# Substitutions in a nanobody against a CGNR zinc finger protein

The target is a zinc finger CGNR domain-containing protein from Actinomycetes.

Target sequence: MVTTPDEDVLLALLNTTPMVAGERTDVLADPARALAWLDRQSGAPGRDEDFEFLRATRDCLQQLISEGTGLAALAPALVGVSYRAAVGDNGITWELTLPTTRGVAARAVVAWDALERRSPGRIRPCENTAECSLFLIDHSKGNSARWCSMAGCGNRMKVRRHYERQRAAKCAD

Starting nanobody, numbered sequentially along the chain: QVQLQESGGGLVQAGGSLRLSCAVSGIIFSRAYMYWYRQAPGKQRELVAIIGRFGGTDYADSAKGRFTISRDNTKNTVYLQMDNLKPEDTAVYYCNARRGKSDYWGQGTQVTVSS

Predicted structure:
Amino acid sequence: MVTTPDEDVLLALLNTTPMVAGERTDVLADPARALAWLDRQSGAPGRDEDFEFLRATRDCLQQLISEGTGLAALAPALVGVSYRAAVGDNGITWELTLPTTRGVAARAVVAWDALERRSPGRIRPCENTAECSLFLIDHSKGNSARWCSMAGCGNRMKVRRHYERQRAAKCAD
Amino acid sequence: QVQLQESGGGLVQAGGSLRLSCAVSGIIFSRAYMYWYRQAPGKQRELVAIIGRFGGTDYADSAKGRFTISRDNTKNTVYLQMDNLKPEDTAVYYCNARRGKSDYWGQGTQVTVSS
Repeated sequence: MVTTPDEDVLLALLNTTPMVAGERTDVLADPARALAWLDRQSGAPGRDEDFEFLRATRDCLQQLISEGTGLAALAPALVGVSYRAAVGDNGITWELTLPTTRGVAARAVVAWDALERRSPGRIRPCENTAECSLFLIDHSKGNSARWCSMAGCGNRMKVRRHYERQRAAKCAD
Repeated sequence: QVQLQESGGGLVQAGGSLRLSCAVSGIIFSRAYMYWYRQAPGKQRELVAIIGRFGGTDYADSAKGRFTISRDNTKNTVYLQMDNLKPEDTAVYYCNARRGKSDYWGQGTQVTVSS
């Protein structure tokens, strides 16, 4: 399945708690940063998003993806969510109708469910747990990606192993 | 402690069917993603099918329309029904369980499809 714009929104939401200088941060905790983040999301979300609710929904999704628990806690994000049937060029289409202040949260939950149904096991946390709090959607044929990116955490683990070898060799003098 | 035990492999004529089973113990099975992989001699191990925790499925192109993955959470078992088998399906088939960051493999079961 090709990723949809809402899958990109889901991943962007999951990745709003990056590690910076060894500390977990929260992009959505600062109002100016939260609005900047929102403006970058596809689908032209309204600027009246309830960011405290969005943060709670993100935390539930992160736990669900990482631990497999907390499914029922997503229910509030689906209040007011519906599909509307319409006639399109290629038959009947189903358009998602979203609540005004919770549209991004709802899009993320619906996208997670669609991914889980059609591409199970593709979304998961980065394996570099000591230094990374990011998530990935695995597009590899073998479903074997380990890190949020090779350019980021993949290279960081490679560089650390090299440094440790050099340090051990120097001490052997 | 974690064990994945495949069964149901064997020799079958082209066009035939086999059903593989993988019994899982030592993890909370209902929280695991379950996979079937296969590896033919001289080739890389390749994904065949996935079944998620809530029953969603996905298949490699080579398996679509012929293979069906399923699971029974009351028996802690995942299955691969293989129909219309072809000689190119000959391989060792491996069961794999993933839960969070944990990754567990069975020993494999041989499937041989004669022409």

All structures and binding effects here are inferred by computation, not measured.

1. What does Lys101Val do in the binder's CDR3? Predicted affinity is higher. Lysine lies against the target's Pro125 and Thr129, and valine keeps both contacts while adding Glu127, so a compact nonpolar group may fit this surface better. The mutant becomes the template, the best design so far, on which further substitutions are made.

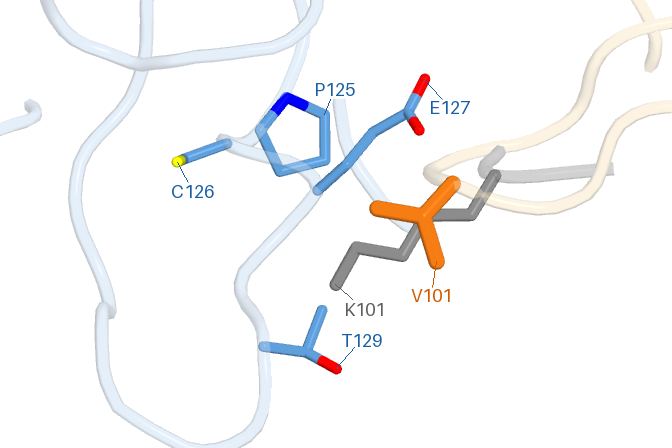
Lys101Val beside Pro125, Glu127 and Thr129, with the old side chain gray, the new one orange and target residues blue. The close-ups each come from a single predicted structure, whose polar contacts are dashed; only those that persist from model to model count as bonds in the text.

2. How does Tyr33Phe + Gly100Arg fare? It ranks about level with the template, which stays. In CDR1, phenylalanine still covers the target's Glu116, Pro120 and Gly121, but lacks the hydroxyl that hydrogen-bonds to Glu116. In CDR3, Arg100 forms a salt bridge with the target's Glu67, while the binder's Arg99 loses its own. Gains and losses may cancel.

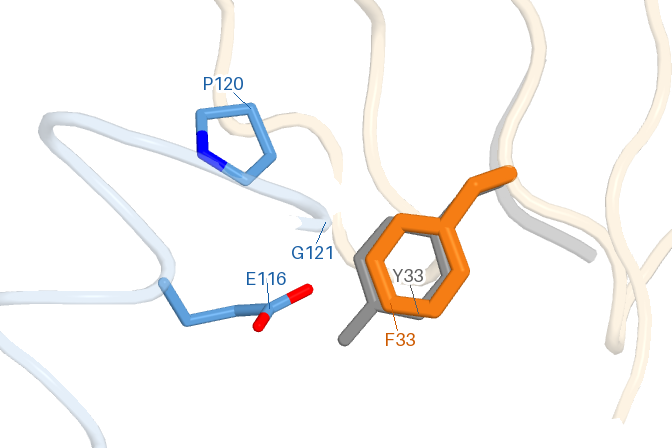
Tyr33Phe with the target's Glu116, Pro120 and Gly121.

3. What follows from Arg53Tyr + Thr57Ser in CDR2? The mutant is predicted to bind more weakly and is dropped. Tyrosine preserves arginine's hydrogen bond to the target's Leu64 backbone and touches Gly68, but cannot form the salt bridge with Glu116. Position 57 only grazes the target either way. Position 53 is the likelier cause, though the pair leaves that open.

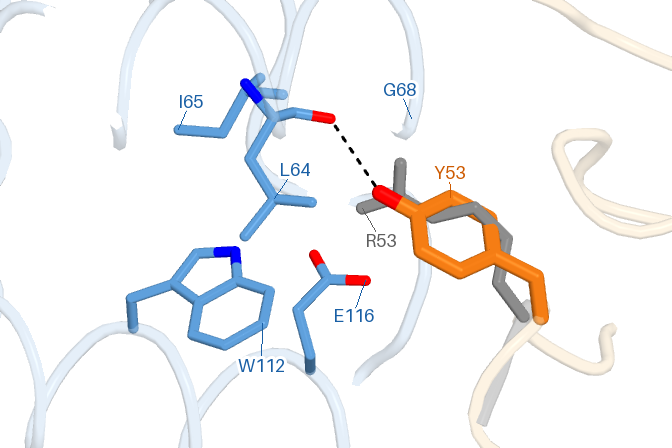
Arg53Tyr with the target's Leu64, Gly68 and Glu116.

4. And Tyr33Leu + Arg99Ala? The combination is predicted to be harmful, so the template stands. Leucine still meets the target's Pro120 and Gly121 but no longer reaches Glu116, and alanine gives up the salt bridge to Glu67. The binder's framework Tyr37 also loses its hydrogen bond to the target's Gly142 backbone. These losses may add up.

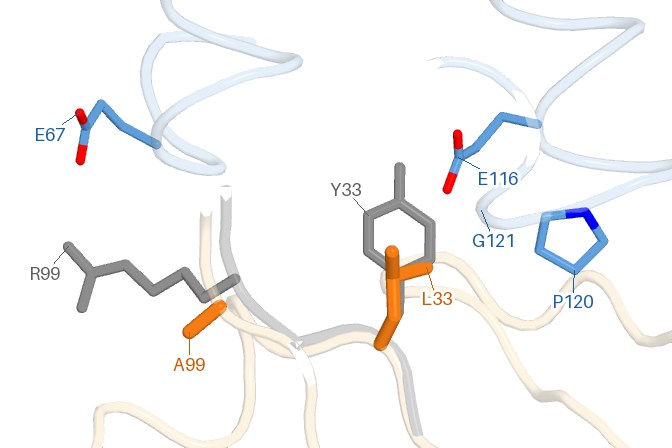
Tyr33Leu + Arg99Ala with the target's Glu67, Glu116, Pro120 and Gly121.

5. Does Ile28Thr + Phe54Tyr make a difference? It is predicted to be harmless, but brings no gain and is not kept. Position 28 in CDR1 has no lasting target contact. At 54, either ring rests on the target's helical residues Leu71 and Trp112, suggesting that this hydrophobic patch accepts an aromatic with or without a hydroxyl.

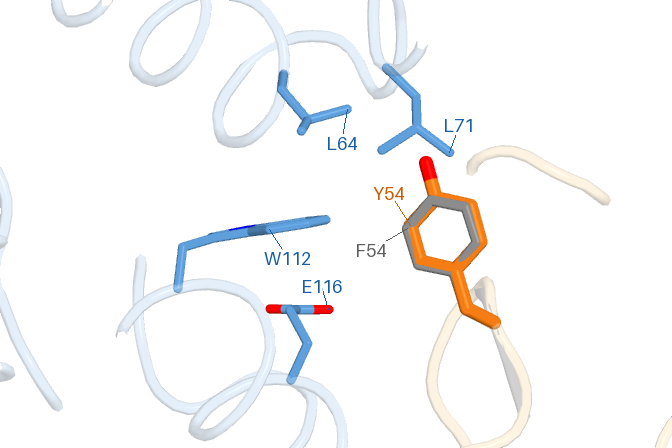
Phe54Tyr with the target's Leu71 and Trp112.

6. What about Tyr33Ile + Ile50Ser? Predicted affinity is essentially unchanged, and so is the template. Ile33 retains the target's Pro120 and Gly121 but loses Glu116, while the small Ser50 leaves Asn143 and only brushes Pro120. The binder's Arg99 loses its salt bridge too. The contacts do not explain this tolerance, but it cautions against blaming mutant 4 on the lost tyrosine alone.

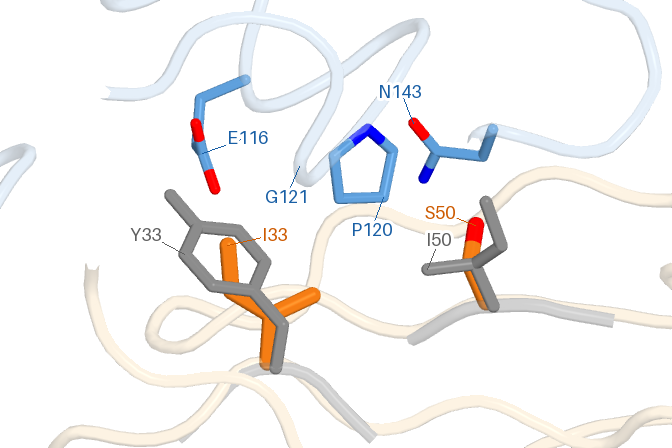
Tyr33Ile + Ile50Ser with the target's Glu116, Pro120, Gly121 and Asn143.

7. What happens with Ile50Val + Arg53Leu in CDR2? This mutant is predicted to bind more tightly and becomes the template. Valine stays on the target's Pro120 but releases Asn143. Leucine gives up arginine's bond to Leu64 and salt bridge to Glu116, instead lying against Gly68 and hydrogen-bonding to Glu116 through its backbone. The binder's neighboring Phe54 gains contact with the target's Leu64 and Glu116. Closer nonpolar packing may outweigh the lost salt bridge, though neither substitution is tested alone.

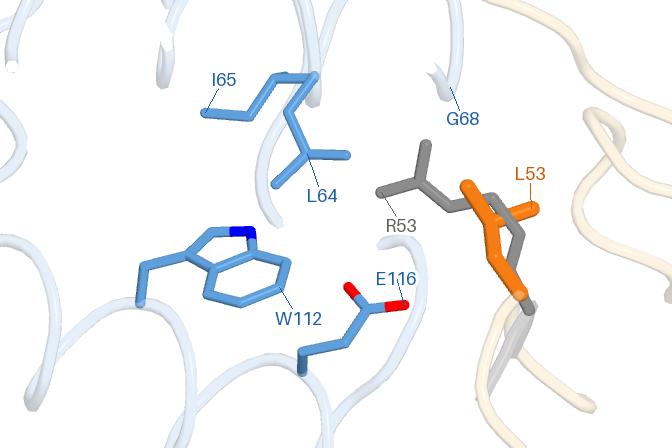
Arg53Leu with the target's Leu64, Gly68 and Glu116.

8. How does Arg31His in CDR1 compare? It ranks about the same and is left behind. Histidine touches the target's loop residues Gly68 and Thr69 just as arginine does. The binder's Tyr35 and Tyr37 gain hydrogen bonds to the target's backbone, without evident benefit.

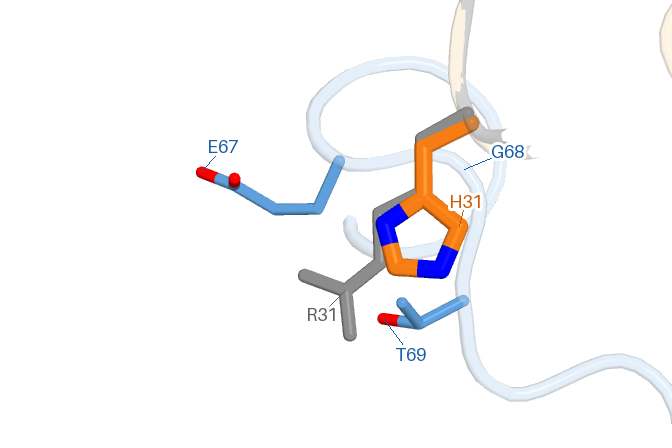
Arg31His with the target's Gly68 and Thr69.

9. What does Arg31Gln do at the same spot? Predicted affinity holds steady, and the template keeps arginine. Glutamine also rests on the target's Gly68 and Thr69. With three different side chains serving equally, positive charge seems unnecessary here.

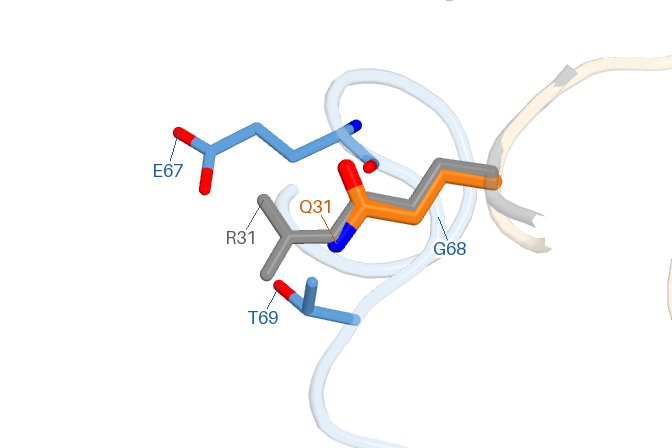
Arg31Gln with the target's Gly68 and Thr69.

10. Where does Leu53Ala + Gly56Leu leave CDR2? The mutant is predicted to bind far worse and is discarded. Alanine loses both the contact with the target's Gly68 and the backbone hydrogen bond to Glu116. Leu56 presses against the target's Glu116 and Arg117, which glycine hardly reaches. Lost packing at 53, a loop disturbed at 56, or both could be responsible.

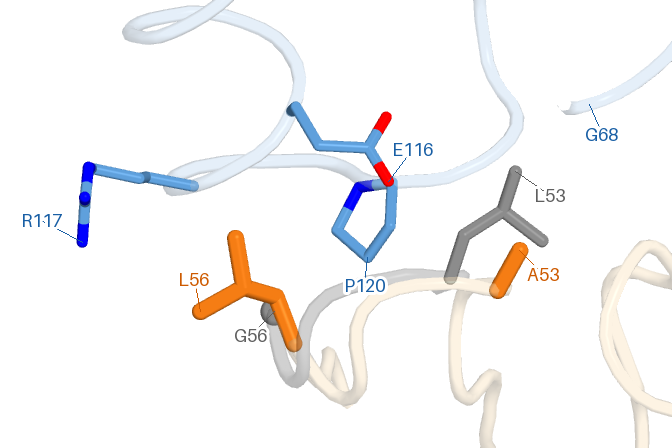
Leu53Ala + Gly56Leu with the target's Gly68, Glu116 and Arg117.

11. What comes of Gly52Ser + Val101Leu? Predicted affinity is much lower, so the template remains. Leu101 touches the same target residues as valine: Pro125, Glu127 and Thr129. Ser52 gains a hydrogen bond to the target's Glu116, but the binder's Leu53 loses its backbone bond to that residue. A side chain at 52 may displace CDR2, although a poorer fit at 101 cannot be excluded.

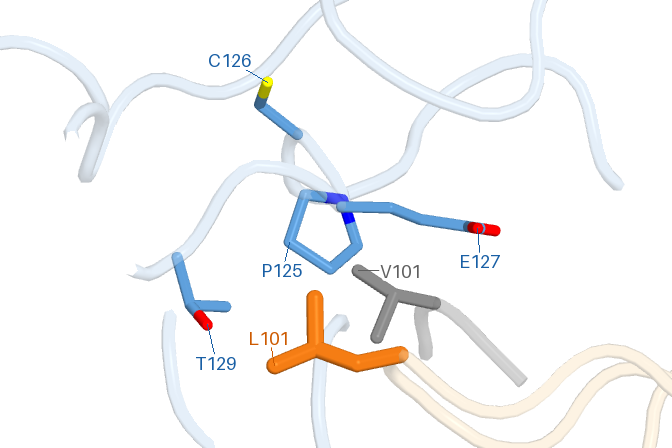
Val101Leu with the target's Pro125, Glu127 and Thr129.

12. How does Asp58Glu + Asp103Arg perform? The pair is predicted to be helpful and is carried into the template. In CDR2, aspartate only skims the target, whereas glutamate, one carbon longer, forms a salt bridge with Arg122. In CDR3, Asp103 has no steady contact, but arginine hydrogen-bonds to the target's Asn143 backbone, despite approaching the like-charged Arg124. The binder's Arg98 also gains a bond to the target's Gly121 backbone. Added reach plausibly helps, even as the binder's Leu53 and Phe54 lose touch with the target's Glu116, but the credit cannot be divided.

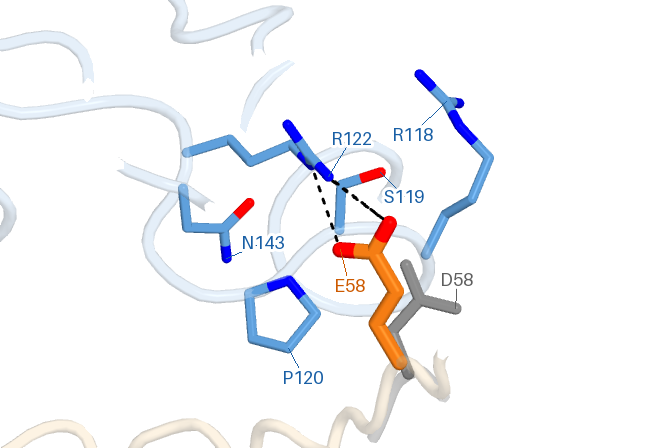
Asp58Glu with the target's Pro120 and Arg122.

13. Does Gly56Ser + Thr57Tyr change the ranking? The mutant ranks alongside the template and is not adopted. Serine hydrogen-bonds to the target's Glu116 backbone and touches Arg117, while tyrosine, like threonine, remains at the fringe. The new bond may merely repay the cost of replacing a flexible glycine.

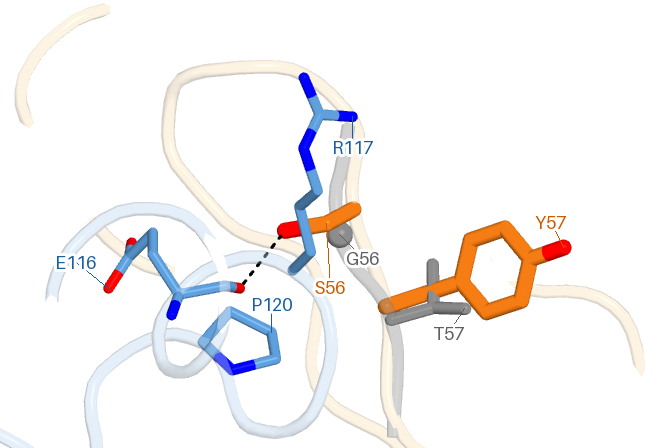
Gly56Ser + Thr57Tyr with the target's Glu116, Arg117 and Pro120.

14. And if the pair is Tyr35Lys + Gly56Ser? It is predicted to bind about equally well, leaving the template in place. Ser56 repeats its contacts. Unlike the nearly detached tyrosine, Lys35 hydrogen-bonds to the target's Asn143, but it brings positive charge near Arg124. Meanwhile the binder's Arg103 exchanges its bond to the target's Asn143 for a salt bridge with Glu127. The effects appear to balance.

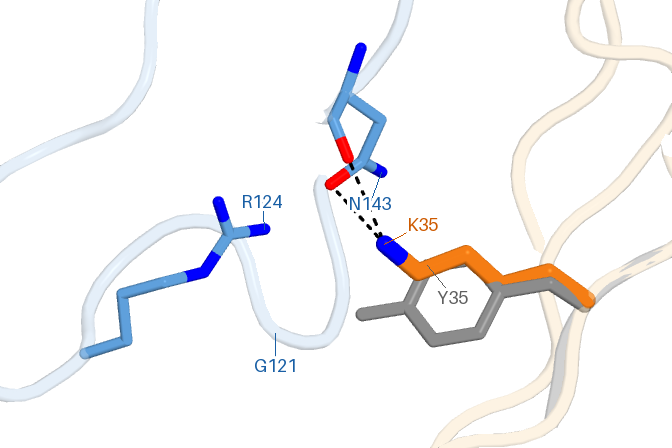
Tyr35Lys with the target's Gly121, Arg124 and Asn143.

15. What does Gly56Val do by itself? It ranks worse and is set aside. Valine gains contact with the target's Arg117, while the binder's Phe54 loses contact with the target's Leu64. Branching close to the backbone may strain this part of CDR2.

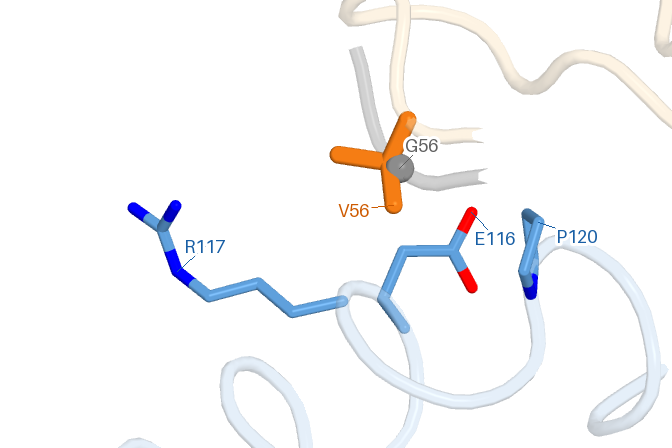
Gly56Val with the target's Glu116, Arg117 and Pro120.

16. What about Gly56Trp? It is predicted to be harmless, with no advantage, so the template keeps glycine. Tryptophan also rests on the target's Arg117, and the binder's Phe54 again leaves Leu64. Neither bulk nor that lost contact can therefore explain valine's result alone, and branching remains a tentative explanation.

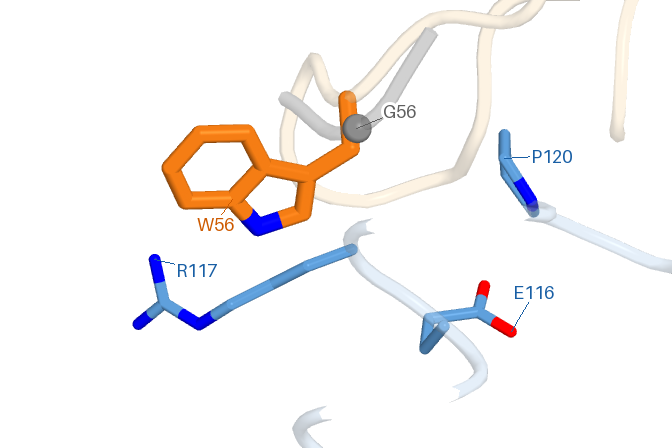
Gly56Trp with the target's Glu116, Arg117 and Pro120.

17. How does Gly52His + Phe54Val turn out? It ranks far worse and is rejected. The mutant cannot be placed reliably on the target, so its contacts are unknown. Histidine may crowd the space beside the target's Glu116 and Pro120, while valine removes the ring that covers Leu64, Leu71 and Trp112. Either could account for the drop.

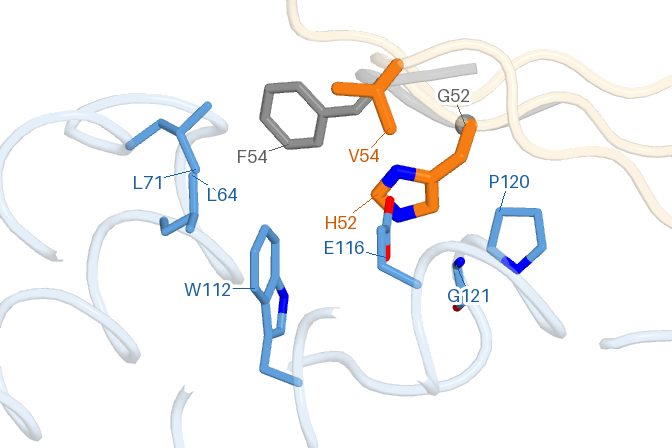
Gly52His + Phe54Val laid onto the template's pose, with the target's Leu64, Leu71, Trp112, Glu116 and Pro120.

The best design overall is mutant 12, carrying Ile50Val + Arg53Leu + Asp58Glu + Lys101Val + Asp103Arg. It ranks far better than the start, and its interface is predicted with confidence.

Final sequence: QVQLQESGGGLVQAGGSLRLSCAVSGIIFSRAYMYWYRQAPGKQRELVAVIGLFGGTEYADSAKGRFTISRDNTKNTVYLQMDNLKPEDTAVYYCNARRGVSRYWGQGTQVTVSS

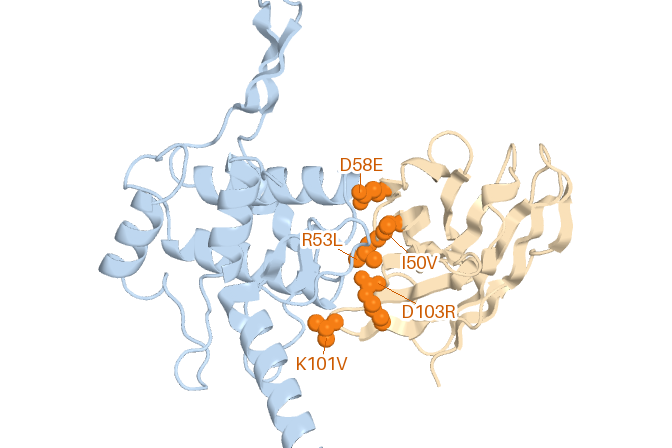
The final complex, with the target pale blue, the binder pale orange and the side chains that differ from the start as orange spheres.

What does this target want from a binder? The predictions favor an aromatic at binder position 54 against the target's Leu64, Leu71 and Trp112, with leucine at 53 over Gly68. They favor valine at 101 on the target's Pro125, Glu127 and Thr129, the only gain traced to a single substitution. The binder's Tyr33 and Val50 cover the target's Pro120, though both positions allow some variation, and framework Tyr37 and Leu47 hold the Gly142–Asn143 loop. Long charged side chains are favored as a pair, with Glu58 reaching the target's Arg122 and Arg103 its Asn143 backbone.

The predictions argue against valine at binder position 56 and, less certainly because the evidence comes from pairs, against replacing Gly52, putting alanine or tyrosine at 53, or removing the ring at 54. Position 31 tolerates different polar side chains, and an extra hydrogen bond is no guarantee of higher predicted affinity.